# A nanobody against a helical face of a putative pterin dehydratase

A glutamate on one helix of the target lay against each of the starting nanobody's binding loops. The target was a putative pterin-4-alpha-carbinolamine dehydratase from unclassified Elusimicrobiota, possibly just one domain of it. No experiment stood behind the structures or binding outcomes described here; all were computed.

Target sequence: MEALKEEEIQEKLRYLPNWKVENNTLVRMQTFPNYLDALEFVYKVGHAAETADHHPDIFMNYKRVTVKYWTHRANGITELDFKMAGIVEKLVTENYHERDAKN

Starting nanobody: QVQLVESGGGSVQAGGSLRLSCAASGSIHKIFIMGWFRQAPGKEREGVAALRRMTGRTYYADSVKGRFTVSLDNAKNTVYLQMNSLKPEDTALYYCAARETLKGDFSDPERYKYWGQGTQVTVSA

Predicted starting complex, target first:
Amino acid sequence: MEALKEEEIQEKLRYLPNWKVENNTLVRMQTFPNYLDALEFVYKVGHAAETADHHPDIFMNYKRVTVKYWTHRANGITELDFKMAGIVEKLVTENYHERDAKN
Amino acid sequence: QVQLVESGGGSVQAGGSLRLSCAASGSIHKIFIMGWFRQAPGKEREGVAALRRMTGRTYYADSVKGRFTVSLDNAKNTVYLQMNSLKPEDTALYYCAARETLKGDFSDPERYKYWGQGTQVTVSA
């Protein structure tokens, strides 16, 4: 699997408005109303990642969760990273309020 | 891939108590809300109580608040419904249900993917 070119990344990002590229990595931040909701989200992301055998970096700061996807063996962002970003986004929209992502 | 098995149903006189159990097996990591529904003859299935597994939050229908308690034993993957001060109108077939998603009313049966076969509760005057 090869790293995507910048043009391909920008095109795919148009369909993922809550995601951005930072240091050649897909990044999404989500803030939750309370700590256990954040932990529950981490659990859902973790199991989705395990099912796909493609794992993110996850940072949890109290009620804030940051999910980062990139492909180490490609030294960049791949199609699989965008697939996983889509899965994570669906988890948010099916389970949590979107305005929580802005806090 | 998730199986739910209810037990604990039976017959009691009004004012009595029963405790229902629902054991979950299979891909239990997919289950985030477990709940109880009931259906009396000729009536639609109605939500009774539910519990959000990861947070412990509970939900109750107004008709059972203060009388029924839902709880979870995570080690056994079993949810319980303690039913106290039972009334004849509580007579119904009680179903355990589980869902993967968190949005929506706990009492909406269309949001539940997994269902048990039901256990009968009969409350006589």
């Amino acid at each position: 699997m090869e790293a995507l070119k910048e043009e391909e990344i920008q095109e795919k990002l148009r369909y993922l408005p809550n995601w951005k590229v930072e240091n050649n990595t897909l990044v999404r931040m989500q803030t939750f109303p309370n700590y256990l909701d954040a932990l529950e989200f981490v659990y859902k992301v973790g199991h989705a990642a395990e099912t796909a055998d493609h794992h993110p970096d996850i940072f949890m700061n109290y009620k804030r969760v940051t999910v980062k996807y990139w492909t180490h063996r490609a030294n960049g962002i791949t199609e699989l990273d965008f697939k996983m970003a889509g899965i994570v986004e669906k988890l948010v929209t099916e389970n949590y309020h979107e305005r929580d992502a802005k806090n | 891939q998730v199986q739910l098995v209810e037990s604990g149903g039976g017959s009691v006189q009004a004012g009595g108590s029963l405790r229902l159990s629902c054991a979950a097996s299979g891909s239990i990591h997919k289950i985030f809300i477990m709940g109880w529904f009931r259906q009396a003859p000729g009536k639609e299935r109605e939500g009774v109580a539910a519990l959000r597994r990861m947070t412990g939050r509970t939900y109750y229908a107004d008709s059972v608040k203060g009388r029924f308690t839902v709880s979870l034993d995570n080690a056994k993957n079993t949810v319980y419904l303690q039913m106290n001060s039972l009334k004849p109108e509580d007579t119904a077939l009680y179903y355990c249900a589980a869902r993967e998603t968190l949005k929506g009313d706990f009492s909406d049966p269309e949001r539940y993917k997994y269902w048990g076969q039901g256990t009968q509760v009969t409350v006589s005057a």

Numbering ran sequentially along each chain and followed no antibody scheme. The central glutamate, Glu40, shared its helix with the target's Leu36, Asp37, Tyr43, Lys44 and His47. A neighboring helix supplied Leu91, Glu94 and Asn95, followed by Tyr96 in a loop. The binder's CDR1 and CDR2 loops lay along the first helix, and CDR3 reached across both.

Each trial edited the incumbent, the best binder so far, and was compared with it.

## The two helices and the loops facing them

In trial 1, with isoleucine in place of Lys103 in CDR3, the predicted binding verdict was strongly unfavorable. The lysine had packed against the target's Glu94 and hydrogen-bonded to the backbone of its Thr93. The variant could not be placed with confidence. A branched hydrocarbon side chain probably suited this polar edge poorly.

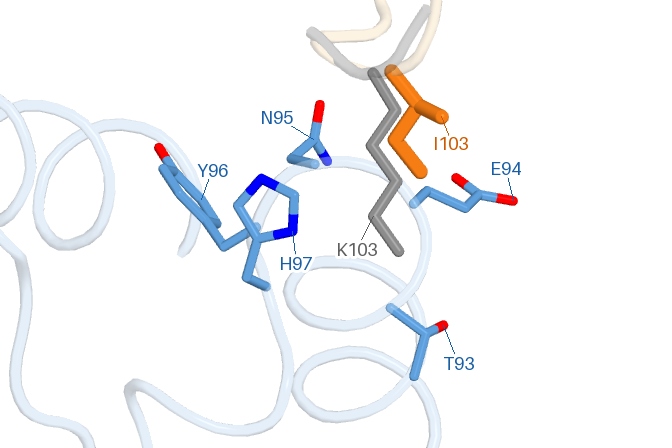
Isoleucine (orange) in place of Lys103 (gray), laid onto the earlier pose, with target residues Thr93 to His97 in blue. These views use one predicted model apiece and draw its polar contacts as dashes; some don't hold up in repeat predictions, and the text doesn't count them.

With valine in place of Phe32 in CDR1 (trial 2), the binder's predicted hold loosened greatly. The ring had rested on the target's Glu40, Tyr43 and Lys44, and no reliable pose emerged without it. Valine was probably too small to cover that surface.

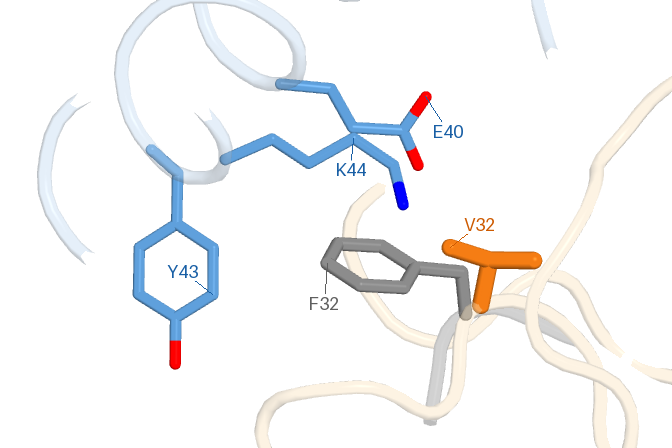
Valine in place of Phe32, near the target's Glu40, Tyr43 and Lys44.

In trial 3, phenylalanine in place of His29 in CDR1, with aspartate in place of Thr55 in CDR2, sharply weakened predicted binding. The histidine had packed on the target's Tyr43 and His47, and the threonine on its Leu36. The new pose was uncertain. Aspartate may have been repelled by the target's Asp37 and Glu40, but the two edits could not be separated.

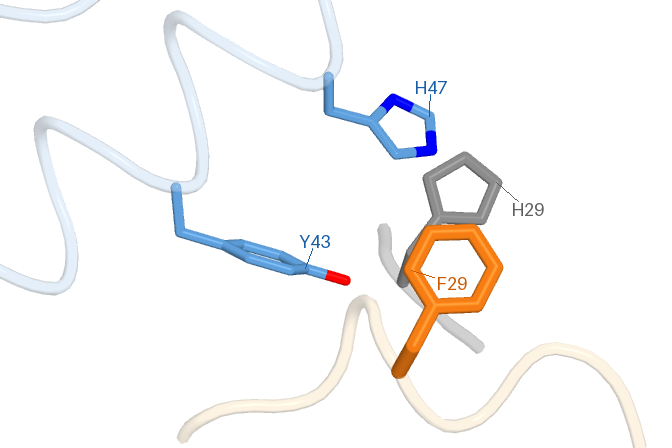
Phenylalanine in place of His29, beside the target's Tyr43 and His47.

For trial 4, the model indicated that glycine in place of Arg52 in CDR2 greatly weakened the interface. The arginine had formed salt bridges with the target's Asp37 and Glu40. Glycine offered these acids no partner, which plausibly explained why the variant found no dependable pose.

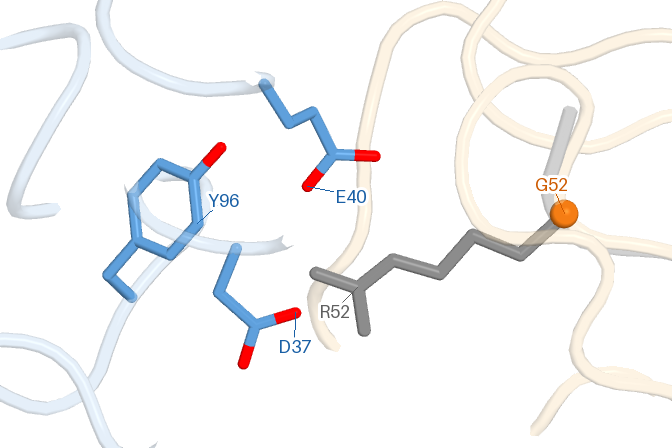
Glycine in place of Arg52, laid onto the earlier pose, with the target's Asp37, Glu40 and Tyr96.

Trial 5 combined lysine in place of Arg52 with arginine in place of Leu102 in CDR3, and was predicted to be strongly affinity-reducing. The leucine had packed on the target's Glu40, Lys44, Asn95 and Tyr96, with a backbone hydrogen bond to Asn95. The variant's placement was unreliable. Lysine kept the charge at position 52 but lacked arginine's broad guanidinium group for bridging acids; either edit could have caused the loss.

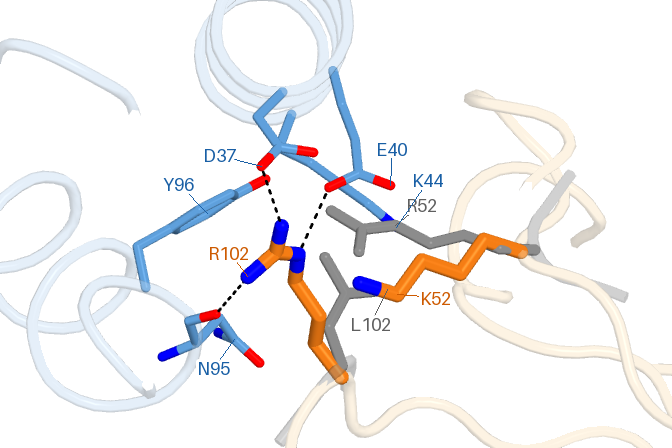
Lysine in place of Arg52 and arginine in place of Leu102, with the target's Asp37, Glu40, Lys44, Asn95 and Tyr96.

In trial 6, for lysine in place of Leu102 alone, the computed verdict was unfavorable. The leucine's packing gave way to an uncertain pose. The position seemed to suit leucine's shape, and a positive charge near the target's Lys44 may have added a penalty.

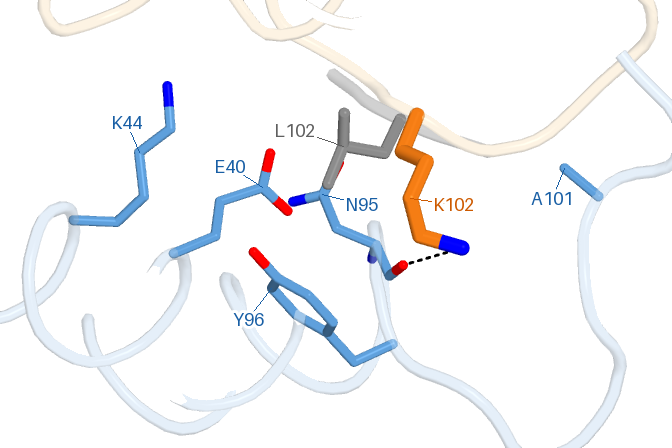
Lysine in place of Leu102, among the target's Glu40, Lys44, Asn95, Tyr96 and Ala101.

## The surface around the target's Glu40

With phenylalanine in place of Met54 in CDR2 (trial 7), the predicted hold was essentially unchanged. The ring packed on the target's Glu40 and Tyr43, as methionine had, so extra bulk apparently fitted without adding anything. The incumbent stayed.

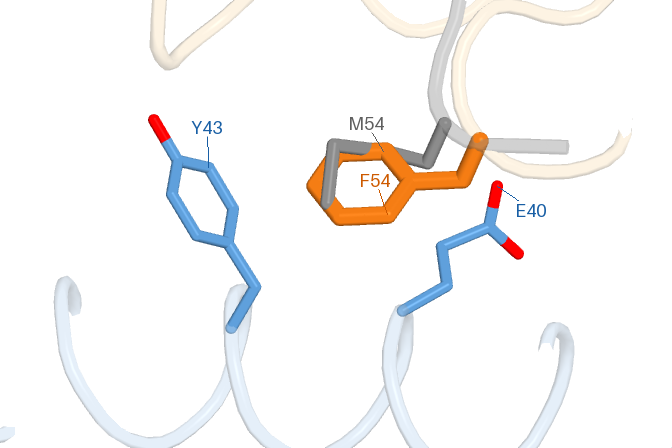
Phenylalanine in place of Met54, against the target's Glu40 and Tyr43.

In trial 8, threonine in place of Arg52 severely weakened predicted binding, and no credible pose was found. Short and neutral, threonine could not reproduce the salt bridges to the target's Asp37 and Glu40. A polar group alone appeared insufficient.

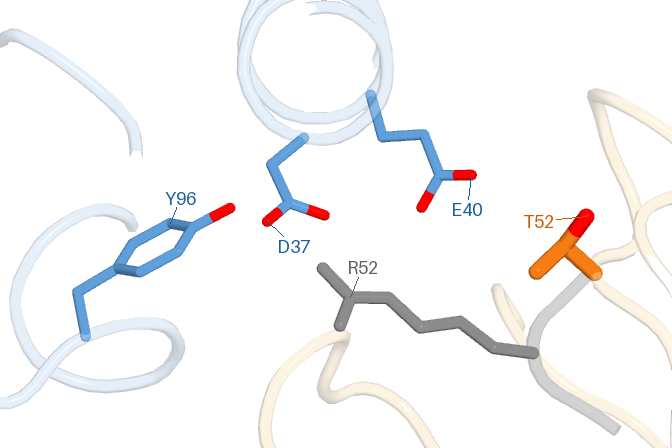
Threonine in place of Arg52, with the target's Asp37, Glu40 and Tyr96.

In trial 9, the model suggested that asparagine in place of Thr55 left the interface about as strong as before. Asparagine kept the packing on the target's Leu36 and added a hydrogen bond to its Asp37. That bond may merely have replaced bonds to water, and the edit was not kept.

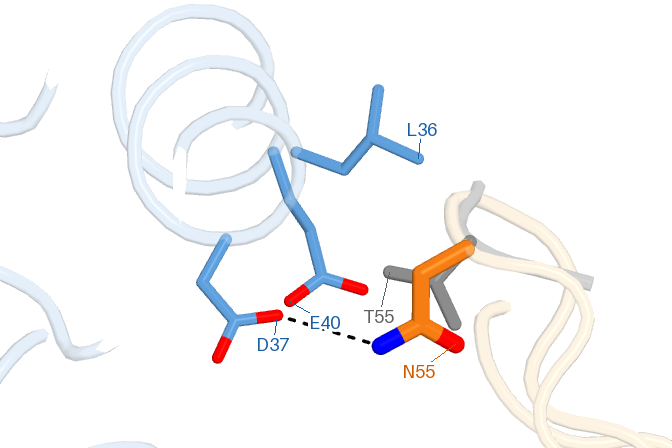
Asparagine in place of Thr55, near the target's Leu36, Asp37 and Glu40.

Isoleucine in place of Phe32, in trial 10, was computed to be affinity-reducing. It still touched the target's Glu40 but no longer reached Tyr43 or Lys44. The binder's Glu100 also lost its backbone hydrogen bond to the target's Lys44, and the binder's Leu102 came away from Glu40 and Lys44. The ring thus seemed to help seat CDR3 as well.

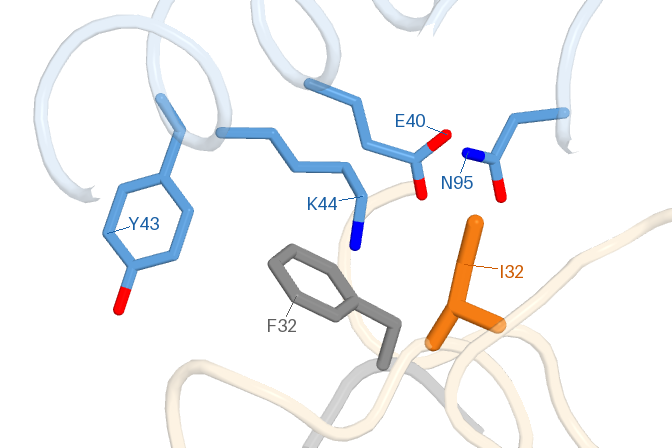
Isoleucine in place of Phe32, with the target's Glu40, Tyr43, Lys44 and Asn95.

## CDR3, CDR2 and the target's Lys44

In trial 11, for lysine in place of Arg99 in CDR3, the predicted verdict was favorable. Neither side chain touched the target steadily, so the effect was presumably indirect. The binder's His29 and Ile31 gained backbone hydrogen bonds to the target's Lys44, while the binder's Glu100 lost its own. The binder's Phe32 exchanged the target's Tyr43 for Asn95, and its Leu102 left Glu40. This variant became the incumbent.

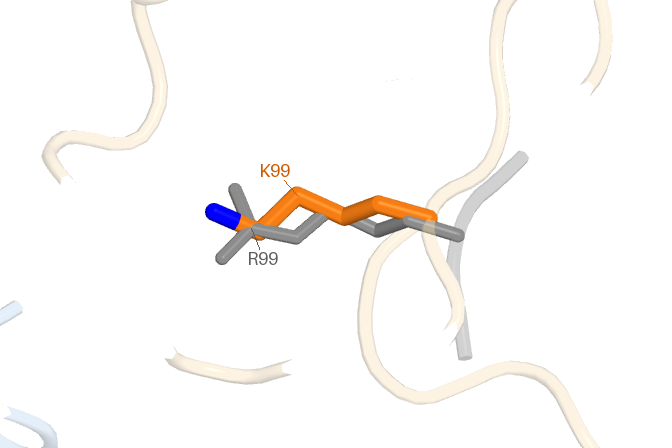
Lysine in place of Arg99, with no target residue close enough to be drawn.

With valine in place of Met54 (trial 12), the modelled hold tightened. Valine kept the packing on the target's Glu40 and Tyr43, and the binder's Thr55 now reached Glu40 too. Since phenylalanine had made no difference, a compact side chain may have let CDR2 settle closer. The binder's Arg53 also came near the like charge of the target's Lys44, but the variant still became the incumbent, carrying Lys99 and Val54.

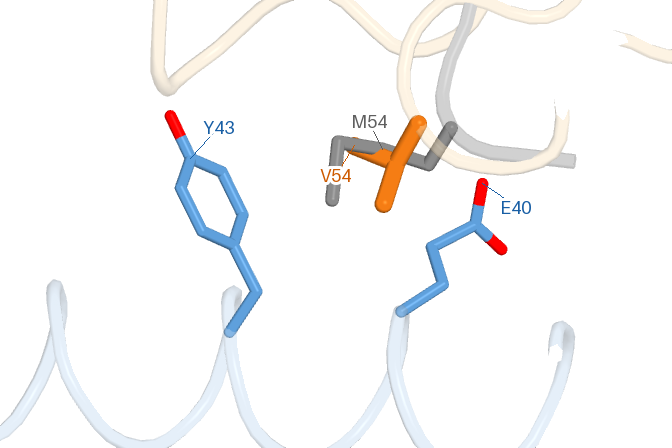
Valine in place of Met54, against the target's Glu40 and Tyr43.

In trial 13, valine in place of Leu102 greatly weakened predicted binding. Valine kept the backbone hydrogen bond and packing with the target's Asn95 and added contact with Tyr96, but the pose shifted. The binder's His29 and Ile31 lost their bonds to the target's Lys44, and its Phe32 moved from Asn95 back to Tyr43. Earlier hydrogen bonds from the binder's Glu100 and Lys103 returned without compensating. Hydrophobicity alone seemed insufficient; leucine's shape probably helped set the pose.

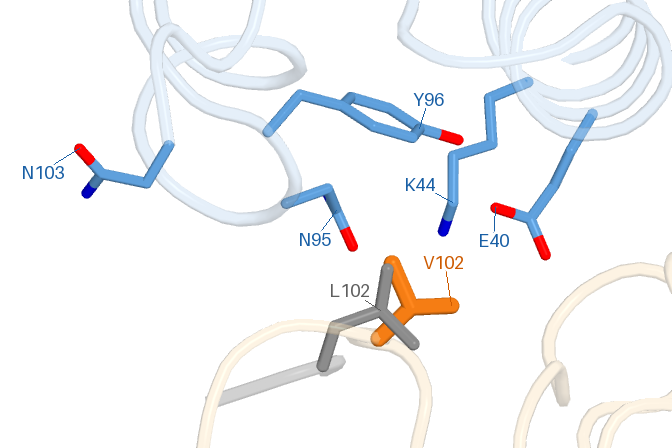
Valine in place of Leu102, with the target's Glu40, Lys44, Asn95, Tyr96 and Asn103.

## The center and margins of the site

For trial 14, the model indicated that histidine in place of Arg52, together with methionine in place of Lys103, greatly weakened the interface. The original residues had bridged the target's Asp37 and Glu40 and packed on its Glu94, respectively. The variant had no trustworthy pose. Both edits removed positive charge beside acids, and their shares of the loss were unknown.

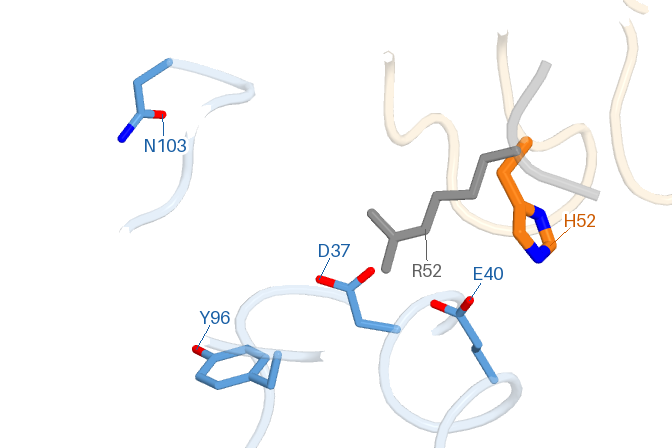
Histidine in place of Arg52, with the target's Asp37, Glu40, Tyr96 and Asn103.

Trial 15 paired tyrosine in place of Lys30 in CDR1 with histidine in place of Arg52, and was predicted to be strongly affinity-reducing. The lysine had only grazed the target's Lys44, and again the pose was uncertain. Histidine, shorter than arginine and mostly uncharged, was the likelier cause given the earlier trials, although neither edit was tested alone.

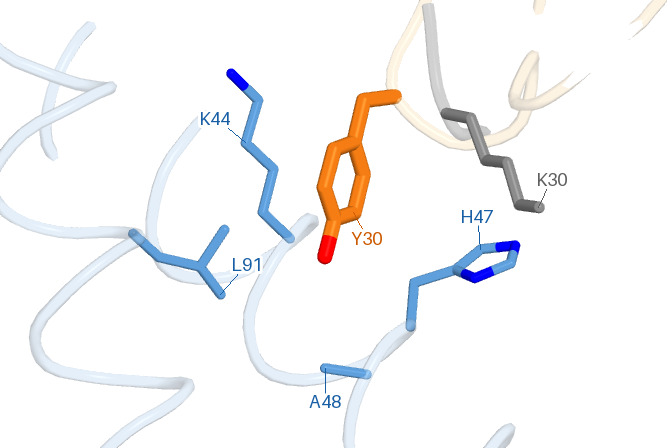
Tyrosine in place of Lys30, near the target's Lys44, His47, Ala48 and Leu91.

In trial 16, for leucine in place of Ile33 in CDR1 and alanine in place of Gly104 in CDR3, the computed verdict was neutral. Ile33 had made no steady contact, and leucine only brushed the target's Asn103. Glycine's faint contact with the target's Asp100 became equally faint contacts with its Lys102 and Asn103. Such marginal contacts seemed to matter little, and neither edit was kept.

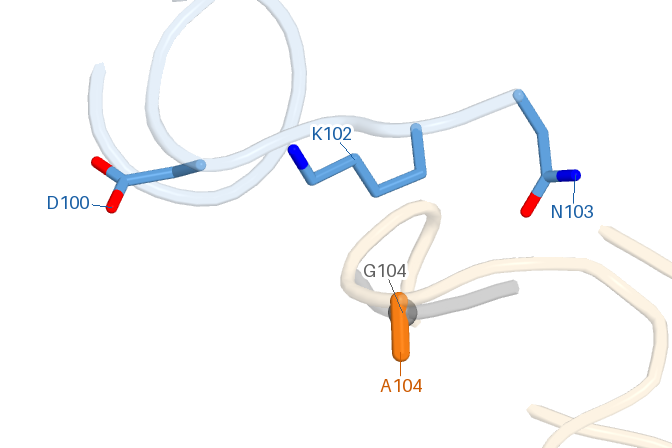
Alanine in place of Gly104, near the target's Asp100, Lys102 and Asn103.

With isoleucine in place of Arg53 in CDR2 and alanine in place of Asp108 in CDR3 (trial 17), the predicted hold tightened. The arginine had packed on and hydrogen-bonded to the target's Tyr43, but had also sat near its Lys44. Isoleucine made no steady contact, nor did either residue at position 108. Relief of charge repulsion may have outweighed the lost contacts, though neither edit could be credited alone. Both passed into the new incumbent.

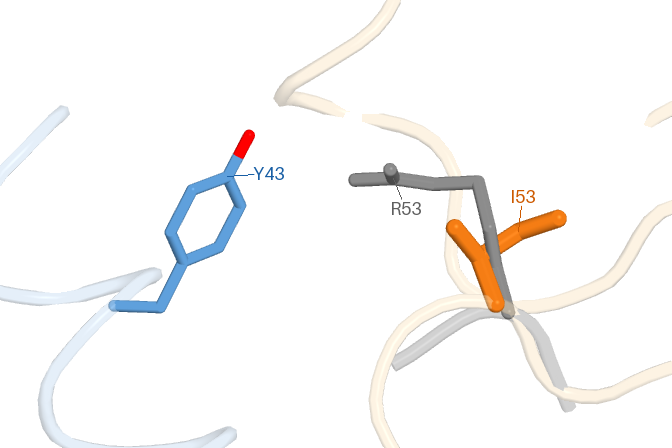
Isoleucine in place of Arg53, near the target's Tyr43.

In trial 18, methionine in place of Phe32 sharply weakened predicted binding. In the incumbent, the ring spanned both helices, packing on the target's Glu40, Lys44, Leu91, Asn95 and Tyr96. Methionine lost Leu91 and Tyr96, and the binder's Thr101 lost a hydrogen bond to the target's Asn95. Like valine and isoleucine, it apparently could not replace a broad, flat ring.

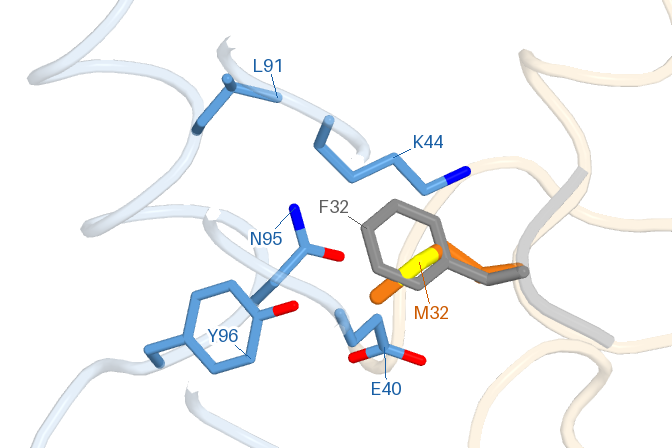
Methionine in place of Phe32, among the target's Glu40, Lys44, Leu91, Asn95 and Tyr96.

## The whole interface

The best design came from trial 17 and carried Ile53, Val54, Lys99 and Ala108. Its interface was modelled with confidence, and it was predicted to bind far better than the starting nanobody.

Final nanobody: QVQLVESGGGSVQAGGSLRLSCAASGSIHKIFIMGWFRQAPGKEREGVAALRIVTGRTYYADSVKGRFTVSLDNAKNTVYLQMNSLKPEDTALYYCAAKETLKGDFSAPERYKYWGQGTQVTVSA

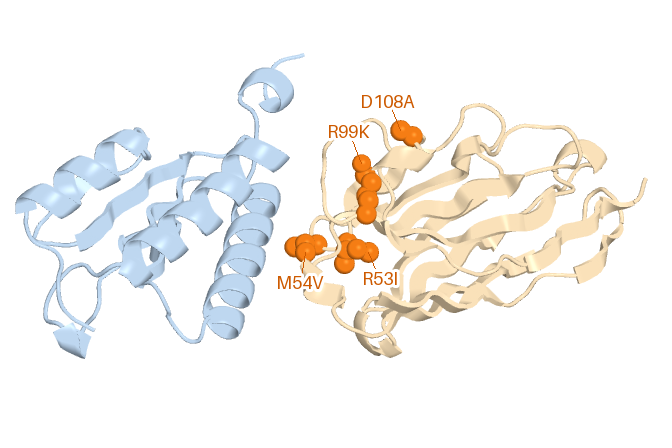
The final complex, with the target in pale blue, the binder in pale orange and side chains that differ from the start as orange spheres.

The predictions favored a binder anchored by Arg52, bridging the target's Asp37 and Glu40, and by an aromatic Phe32 between the helices. In CDR3 they favored leucine at position 102, against the target's Asn95 and Tyr96, and lysine at 103, beside its Glu94. Around these, the preferred arrangement had the backbone of the binder's His29 and Ile31 bonded to the target's Lys44, a compact hydrophobic residue at position 54 against Glu40 and Tyr43, and a small neutral polar residue at 55 against Leu36.

The changes to avoid, on these predictions, were loss of the arginine at 52, non-aromatic residues at 32, charged or shorter side chains at 102, and hydrophobic replacement at 103. More tentatively, positive charge near the target's Lys44 was disfavored. The predicted gains came from leaving the anchors intact and adjusting the residues around them, including some that made no steady contact with the target.